# Edits to a nanobody against a DUF6894 domain-containing protein

The target surface covered by this nanobody (VHH) is largely acidic. Helical residues supply much of it, strands add an apolar patch, and loops contribute further acids. The target is a DUF6894 domain-containing protein from Aureimonas.

Target sequence: MMRFFFDIRDKETLIRDPDGSEFPNLRTACQDATLAARELMAEALLRGKPLGGRAFEIRDANGTLLCTLPFNEAIPIG

Starting nanobody sequence: QVQLQESGGGLVQPGGSLRLSCAASGTDFGLAIFGWYRQAPGKERELVASIFVLRRERYAESVEGRFTISRDNVKNTLYLQMNSLKPEDTAMYYCRDKYSGSWGQGTQVTVSS

Co-folded model of the target and the binder:
Amino acid sequence: MMRFFFDIRDKETLIRDPDGSEFPNLRTACQDATLAARELMAEALLRGKPLGGRAFEIRDANGTLLCTLPFNEAIPIG
Amino acid sequence: QVQLQESGGGLVQPGGSLRLSCAASGTDFGLAIFGWYRQAPGKERELVASIFVLRRERYAESVEGRFTISRDNVKNTLYLQMNSLKPEDTAMYYCRDKYSGSWGQGTQVTVSS
């Protein structure tokens, strides 16, 4: 189990994940990030809020960027 | 300016139950990701449970099966139902808007005979 931090990038602002979450590997962490991004986008859509250009920036405990997942890329479009 | 206010703490016997509430204002509650944290004397705050926008609840191993996090988007209120309480659950409990970083003032839970 490794700890991954799901920081949120919004333009130039980076909002750090204060806790992190444990996953067996990066692939599993990125899969969870995809589901989390879908949840955030779905609720924003239902509430009529701007979807924006946010992304998860997944980091390890040392602060090393391992993966970037733009929220709009989590949405399955045809 | 996110404001969070916890309530519902108290003294309870082992095996008992409590329901904590966290009233939130100054945030778009339905889009926020919340967590309940606790801090026992002499220890660091620890994440107890978190809840994503729609449904994804996560629990610390020490409370899984006993605690339930939930949210009411009409009342803008976060809940923590605590069942089968143990003396080890004694702590100050805080809610947090995870990505805004805002904390409540806390509510004390004491589990004792």

No binding measurements inform this document; structures and outcomes alike are computed predictions.

On the target, the helical part of the site includes Asp32, Leu35, Ala36, Glu39, Leu40, Glu43, Ala44 and Arg47. Phe6, Ile8 and Ile15 lie in strands, and Arg16, Asp17, Pro18, Asp19 and Lys49 in loops. In the starting model, the binder's CDR1 lies against Glu43, Ala44, Arg47 and Lys49, while CDR2 covers the helical residues from Asp32 to Glu43. CDR3 reaches the strands and the loop acids, and framework residues Tyr37 and Leu47 pack on Asp19. Each variant is compared with the reference, the best design so far, which at first is the starting design.

## 1. Glutamine in place of Lys98

Lys98, in the binder's CDR3, forms salt bridges with the target's Asp17 and Asp19 and packs on Pro18 and Asp19. Against the target, the Gln98 variant is predicted to perform worse than the reference, which stays as it is. The model gives no dependable placement for Gln98. The likely reason is charge: glutamine is polar but neutral, so it cannot form a salt bridge with either aspartate.

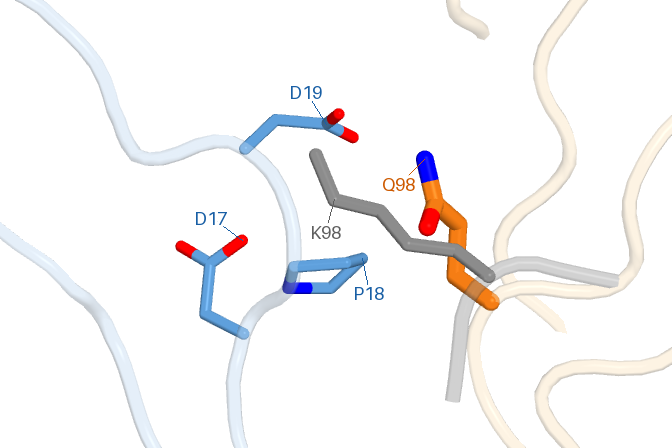
Glutamine in place of Lys98, laid onto the earlier design's pose, near target residues Asp17, Pro18 and Asp19; the old side chain is gray, the new one orange and the target's residues blue. Throughout, dashed lines are the polar contacts of just the one model drawn; only those that persist from model to model count as bonds in the text.

## 2. Aspartate in place of Gly30, serine in place of Ala32 and serine in place of Leu54

In CDR1, Gly30 makes only slight contact with the target's Glu43 and Arg47, and Ala32 has no steady contact. Leu54, in CDR2, packs on Glu39. With these three edits present, the binder's hold on the target is predicted to loosen, and the reference is kept. None of the new residues is placed reliably. Asp30 may be repelled by Glu43, but the edits came together and their effects cannot be separated.

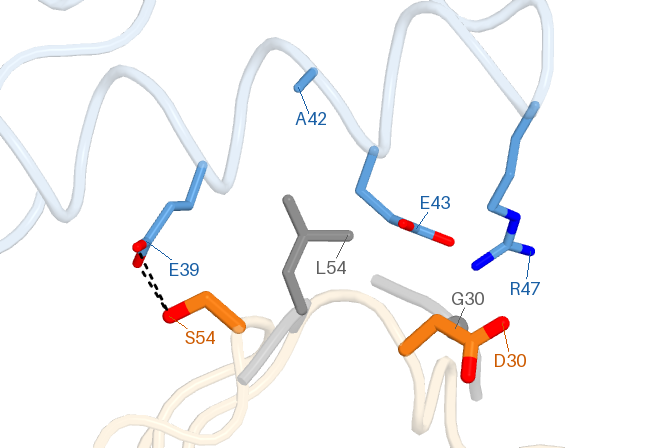
Aspartate in place of Gly30 and serine in place of Leu54, with target residues Glu39, Ala42, Glu43 and Arg47.

## 3. Alanine in place of Gly30

The same CDR1 glycine, with its slight contact to Glu43 and Arg47, is edited alone. The predicted binding call for Ala30 against the target is a gain, and this variant becomes the reference. Ala30 now packs on both target residues, while Lys98 loses its salt bridge with Asp17. The small apolar side chain probably adds useful contact where glycine has none to offer.

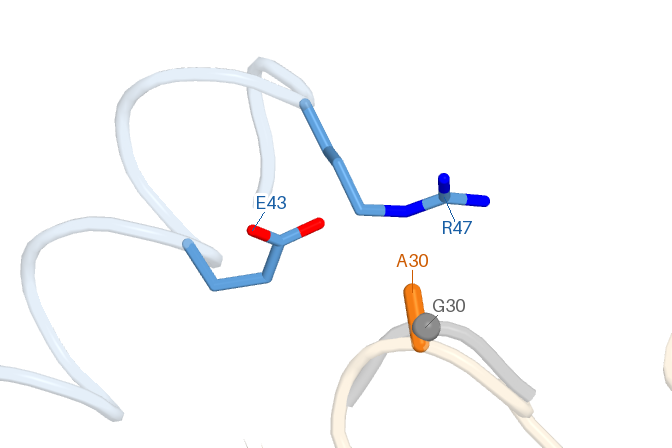
Alanine in place of Gly30, with target residues Glu43 and Arg47.

## 4. Glutamate in place of Leu31

Leu31, in CDR1, packs on the target's Glu43, Ala44 and Lys49. As a variant of the reference, Glu31 is predicted to be a weaker binder of the target, so leucine stays. The position of Glu31 is uncertain in the model. A negative charge close to Glu43 is a possible cost, although nearby Lys49 could partly offset it.

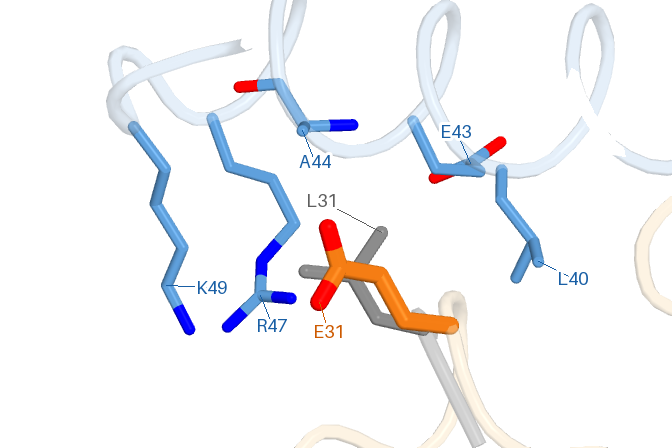
Glutamate in place of Leu31, with target residues Leu40, Glu43, Ala44, Arg47 and Lys49.

## 5. Leucine in place of Ala30, threonine in place of Leu31 and arginine in place of Lys98

In the reference, Ala30 packs on the target's Glu43 and Arg47, and Leu31 on Glu43, Ala44 and Lys49. Lys98 packs on Pro18 and pairs with Asp19. Against the target, this triple variant is predicted to perform worse than the reference, which is unchanged. No new side chain has a trustworthy pose. Arginine keeps the positive charge at position 98, so charge loss is not the explanation; the larger Leu30 may fit poorly, but no single edit can be blamed.

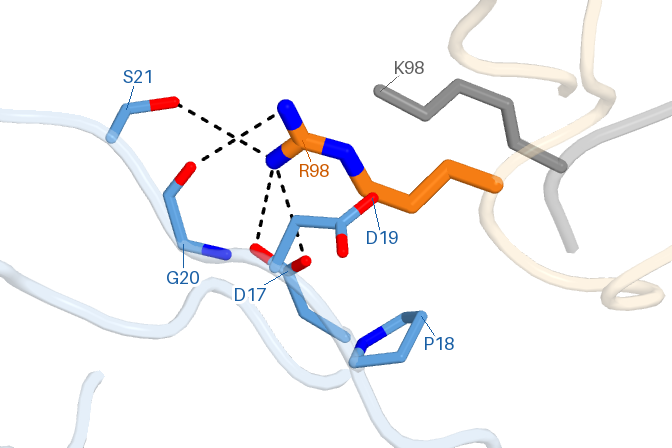
Arginine in place of Lys98, with target residues Asp17, Pro18, Asp19, Gly20 and Ser21.

## 6. Histidine in place of Val53 and methionine in place of Arg56

Both residues are in CDR2. Val53 packs on the target's Leu40 and Glu43, while Arg56 forms salt bridges with Asp32 and Glu39 and also packs on Glu39. With both edits present, the binder's hold is expected to loosen, and neither is adopted. His53 packs on Ala36 and Glu39, and Met56 on Asp32. Phe52 and Leu54 lose contacts with Leu40 and Glu39 respectively, though Phe52 gains Phe56 and Tyr99 gains Arg16. Methionine cannot replace arginine's charge pairing, a likely cost, but the pair does not isolate it.

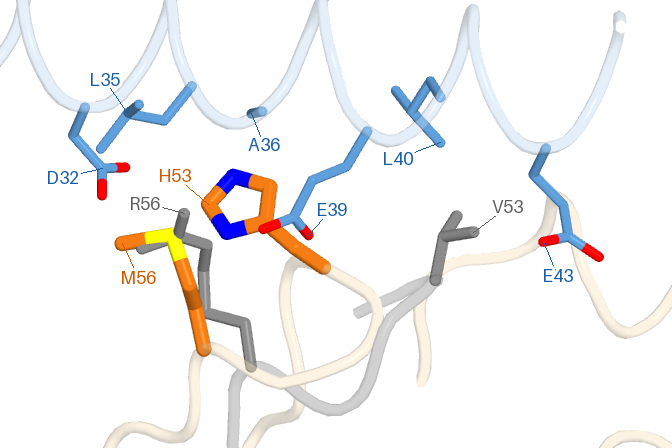
Methionine in place of Arg56 and histidine in place of Val53, with target residues Asp32, Leu35, Ala36, Glu39, Leu40 and Glu43.

## 7. Methionine in place of Leu31 and lysine in place of Phe52

Leu31 packs on the target's Glu43, Ala44 and Lys49. Phe52, in CDR2, packs on Ala36, Glu39 and Leu40. The predicted binding call for this double variant is a large loss, and the reference stands. Neither new side chain can be placed with confidence. Lysine gives up the aromatic ring that packed on this partly apolar patch, which may matter more than any attraction to Glu39; the contribution of Met31 is unknown.

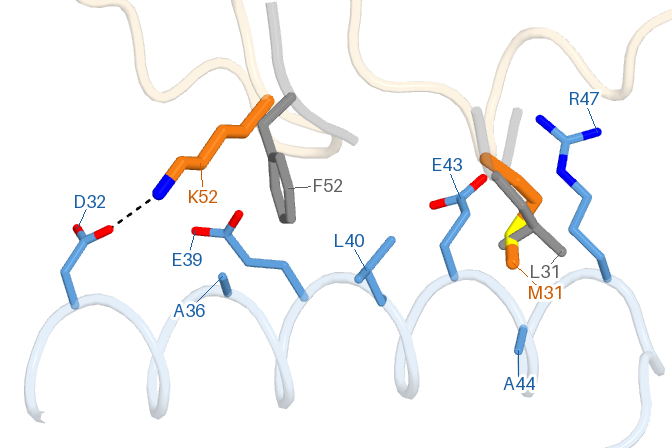
Methionine in place of Leu31 and lysine in place of Phe52, with target residues Asp32, Ala36, Glu39, Leu40, Glu43, Ala44 and Arg47.

## 8. Serine in place of Asp28, serine in place of Leu31 and leucine in place of Arg56

Asp28, in CDR1, forms salt bridges with the target's Arg47 and Lys49. Leu31 packs on Glu43, Ala44 and Lys49, and Arg56 pairs with Asp32 and Glu39. As a variant of the reference, this triple edit is predicted to be about as effective a binder, and it is not carried forward. Ser28 has no steady contact and Ser31 only grazes Glu43. Leu56 packs on Leu35 and Ala36, and its backbone hydrogen-bonds to Glu39. Ile33, Val53 and Leu54 gain contacts, while Ala30 and Phe52 lose some. New apolar packing may offset the lost charge pairs.

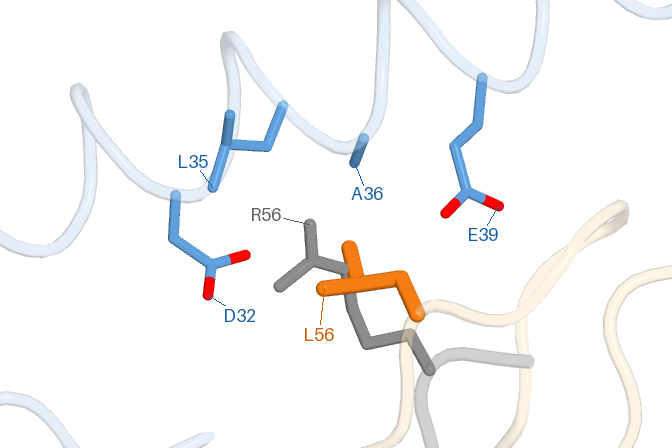
Leucine in place of Arg56, with target residues Asp32, Leu35, Ala36 and Glu39.

## 9. Glycine in place of Leu54, lysine in place of Arg58 and threonine in place of Gly101

In CDR2, Leu54 packs on the target's Glu39 and Arg58 forms a salt bridge with Asp32. Gly101, in CDR3, has no steady contact. Against the target, this variant is predicted to perform better than the reference, and all three edits are carried forward. The backbone of Gly54 hydrogen-bonds to Glu39, Lys58 keeps the salt bridge, and Thr101 still touches nothing steadily. Val53 gains packing on Glu39 and Lys98 regains Asp17, while Phe52 loses Leu40. The added contacts with acids may help, but the gain belongs to the group.

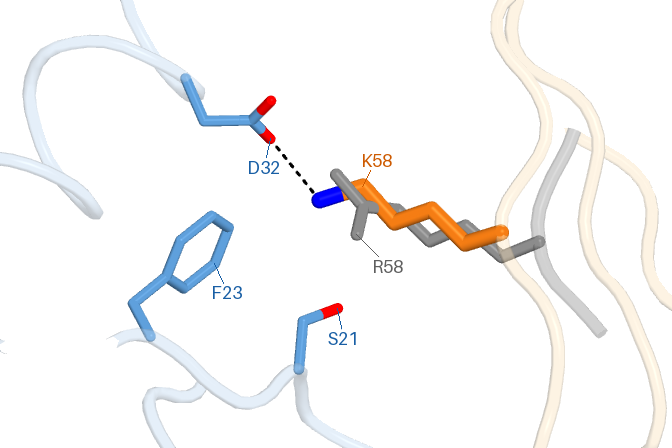
Lysine in place of Arg58, with target residues Ser21, Phe23 and Asp32.

## 10. Tyrosine in place of Phe52 and threonine in place of Glu57

Phe52 packs on the target's Ala36, and Glu57, also in CDR2, has no steady contact. With both edits present, the binder's hold is predicted to tighten, and the pair joins the reference. Tyr52 still packs on Ala36 and Thr57 still lacks a steady contact, so the contacts do not explain the gain. Removing Glu57's negative charge may ease the approach to an acidic surface.

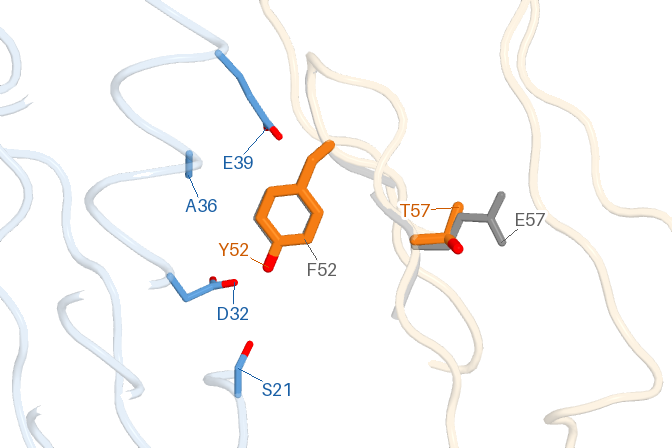
Tyrosine in place of Phe52 and threonine in place of Glu57, with target residues Ser21, Asp32, Ala36 and Glu39.

## 11. Serine in place of Gly54

The backbone of Gly54 hydrogen-bonds to the target's Glu39. The predicted binding call for Ser54 is a loss, and glycine stays in the reference. Ser54 both hydrogen-bonds to and packs on Glu39, yet Val53 no longer packs there. That lost contact may contribute, though the contacts alone do not settle the matter.

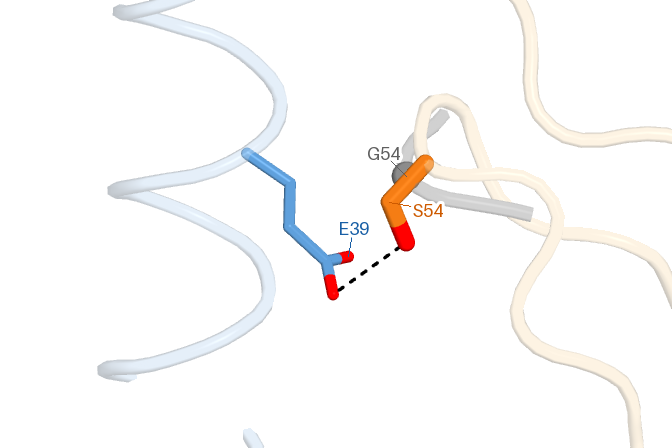
Serine in place of Gly54, with target residue Glu39.

## 12. Tryptophan in place of Leu31

Leu31 still packs on the target's Glu43, Ala44 and Lys49. As a variant of the reference, Trp31 is predicted to be a far weaker binder, and leucine is retained. The model cannot settle where Trp31 goes. Its much larger side chain may simply not fit in leucine's place.

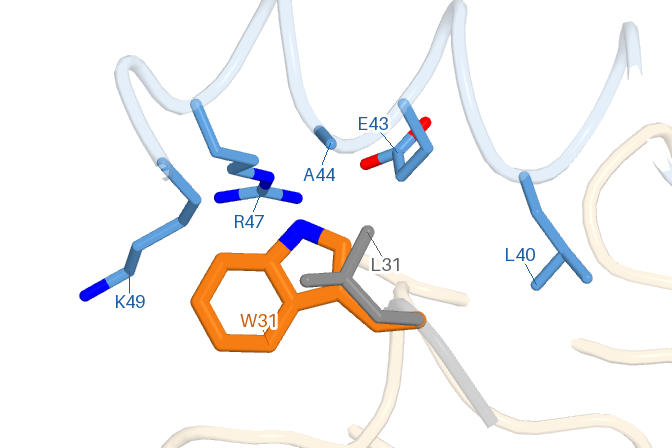
Tryptophan in place of Leu31, with target residues Leu40, Glu43, Ala44, Arg47 and Lys49.

## 13. Tyrosine in place of Leu31, leucine in place of Lys58 and asparagine in place of Tyr99

Leu31 has the contacts just described, and Lys58 forms a salt bridge with the target's Asp32. Tyr99, in CDR3, packs on Ile8, Ile15, Arg16 and Asp17, and its side chain hydrogen-bonds to the backbone of Phe6. Against the target, this triple variant is predicted to perform far worse than the reference, which does not change. All three new residues lack a reliable pose. Losing Lys58's charge and Tyr99's ring could each be costly, but the edits are not separated.

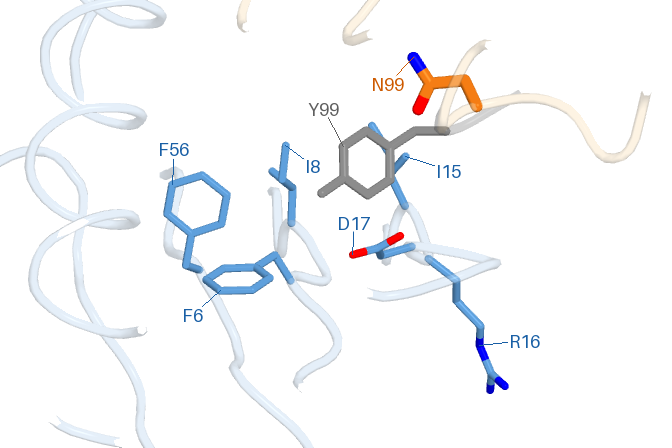
Asparagine in place of Tyr99, with target residues Phe6, Ile8, Ile15, Arg16, Asp17 and Phe56.

## 14. Glutamate in place of Tyr52

Tyr52 packs on the target's Ala36. With Glu52 present, the binder's hold is expected to loosen, and tyrosine is kept. Glu52 sits close to Asp32 and Glu39, which carry the same charge. Val53 also loses its packing on Glu39, and Lys98 its salt bridge with Asp19. Repulsion between like charges is the likely reason.

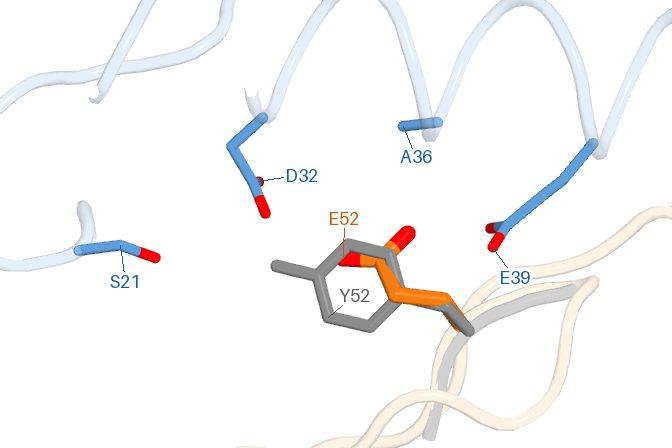
Glutamate in place of Tyr52, with target residues Ser21, Asp32, Ala36 and Glu39.

## 15. Histidine in place of Tyr52, leucine in place of Lys98 and phenylalanine in place of Tyr99

Tyr52 packs on the target's Ala36, Lys98 pairs with Asp17 and Asp19, and Tyr99 holds Phe6's backbone while packing on Ile8, Ile15, Arg16 and Asp17. The predicted binding call for this variant is a large loss, and the reference is retained. The new contacts cannot be read with confidence. Leu98 has no charge to offer the two aspartates, a probable cost, though the other edits may contribute.

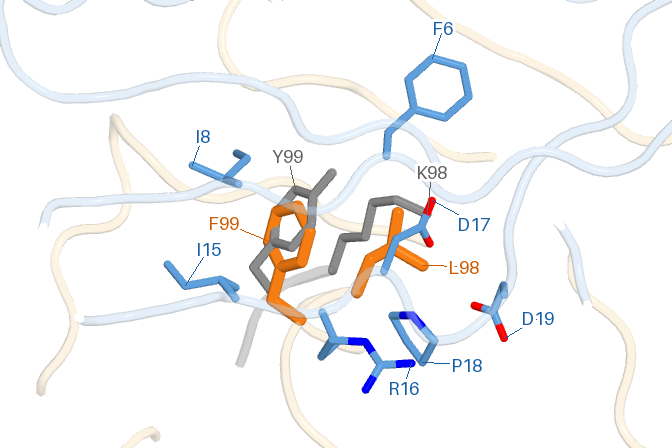
Phenylalanine in place of Tyr99 and leucine in place of Lys98, with target residues Phe6, Ile8, Ile15, Arg16, Asp17, Pro18 and Asp19.

## 16. Serine in place of Lys58 and tyrosine in place of Lys98

Lys58 forms a salt bridge with the target's Asp32, and Lys98 with Asp17 and Asp19. As a variant of the reference, this double edit is predicted to be a far weaker binder, and both lysines stay. Ser58 and Tyr98 have no settled positions. The variant removes two positive charges that face acids, which probably explains the loss without dividing it between them.

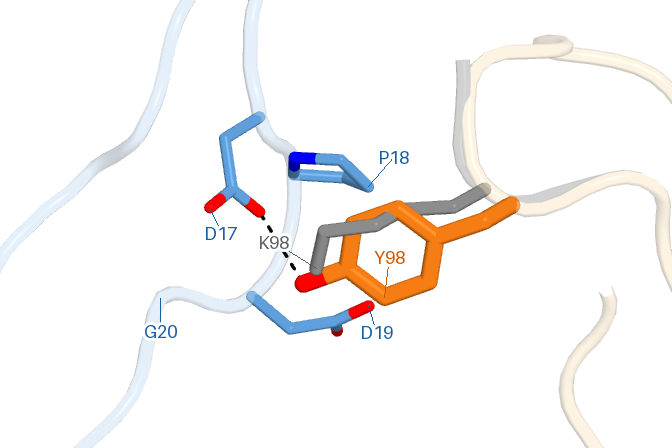
Tyrosine in place of Lys98, with target residues Asp17, Pro18, Asp19 and Gly20.

## 17. Isoleucine in place of Arg56

Arg56 forms salt bridges with the target's Asp32 and Glu39 and packs on Leu35 and Glu39. Against the target, the Ile56 variant is predicted to perform far worse than the reference, so arginine remains. Ile56 keeps the packing on Leu35 and Glu39 but forms no salt bridge. As this is the only edit, the missing charge is the likely reason.

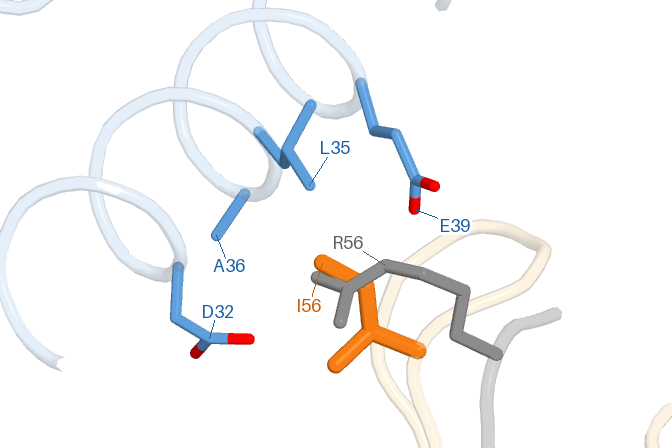
Isoleucine in place of Arg56, with target residues Asp32, Leu35, Ala36 and Glu39.

## 18. Asparagine in place of Gly54, glutamine in place of Lys98 and methionine in place of Tyr99

Gly54's backbone hydrogen-bonds to the target's Glu39, Lys98 pairs with Asp17 and Asp19, and Tyr99 contacts Phe6, Ile8, Ile15, Arg16 and Asp17. With these edits present, the binder's hold is predicted to loosen greatly, and the reference is unaltered. None of the replacements is confidently placed. Loss of Lys98's charge is a likely contributor, but the shares of the three edits are unknown.

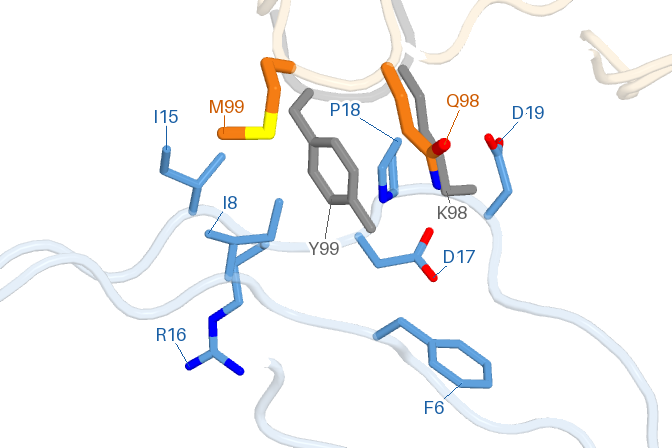
Methionine in place of Tyr99 and glutamine in place of Lys98, laid onto the earlier design's pose, with target residues Phe6, Ile8, Ile15, Arg16, Asp17, Pro18 and Asp19.

## 19. Histidine in place of Gly54

Gly54's backbone hydrogen bond to the target's Glu39 is again the contact at stake. The predicted binding call for His54 is a loss, and glycine is kept. His54 packs on Glu39 and hydrogen-bonds to Glu43, so new contacts alone do not secure a gain. The bulkier side chain may disturb the fit.

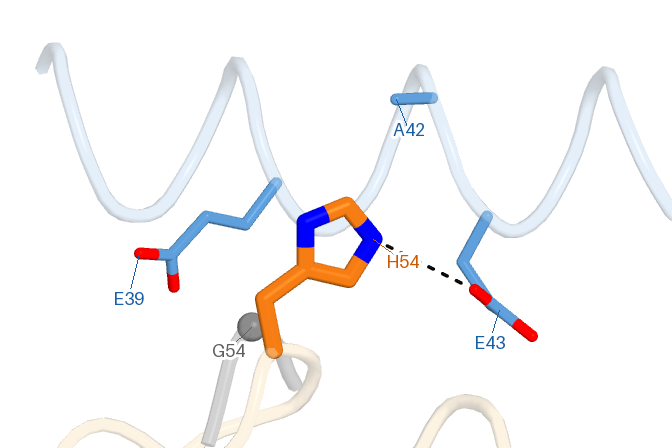
Histidine in place of Gly54, with target residues Glu39, Ala42 and Glu43.

## The final design

The best design overall is the variant from section 10, predicted to be far better than the start. It carries Ala30, Tyr52, Gly54, Thr57, Lys58 and Thr101.

Final nanobody sequence: QVQLQESGGGLVQPGGSLRLSCAASGTDFALAIFGWYRQAPGKERELVASIYVGRRTKYAESVEGRFTISRDNVKNTLYLQMNSLKPEDTAMYYCRDKYSTSWGQGTQVTVSS

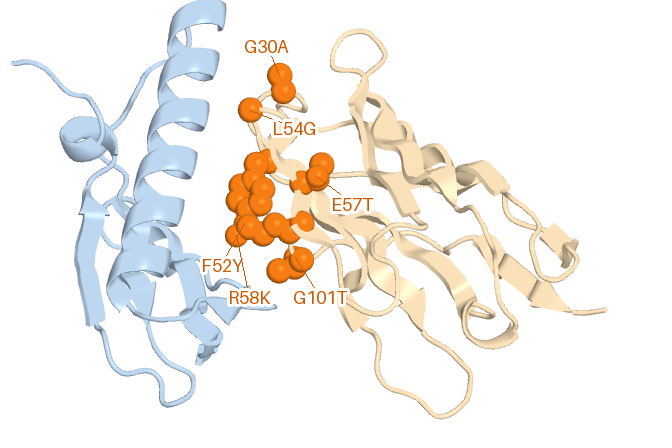
The whole final complex, with the target in pale blue, the binder in pale orange and the side chains that differ from the start as orange spheres.

## What this target wants from a binder

The predictions favor positive side chains facing the target's acids. Lysine suits position 98, opposite Asp17 and Asp19: glutamine alone is predicted to be worse, and every other replacement, tried only in combination, also fares worse. Arginine suits position 56, opposite Asp32 and Glu39. Isoleucine alone is far worse there, although leucine within a triple edit breaks even. At position 58, arginine and lysine both pair with Asp32; neutral replacements appear only in losing combinations.

Tyr99 joins an aromatic ring to a hydrogen bond on the strand patch. Its replacements all accompany large predicted losses, but never alone. Position 52 favors an aromatic residue against Ala36, with tyrosine in the best design, and glutamate there is unfavorable.

In CDR1, position 30 favors small, apolar alanine. Leucine suits position 31, where glutamate and tryptophan each lose alone, though serine in a triple edit breaks even. Position 54 favors glycine, since serine and histidine each lose alone despite touching Glu39.

The main things to avoid are added negative charge beside the target's acids, loss of the positive charges that pair with them, and bulk at positions 31 and 54. Asp28, which pairs with Lys49, was changed only within the break-even triple edit, so its own value remains open.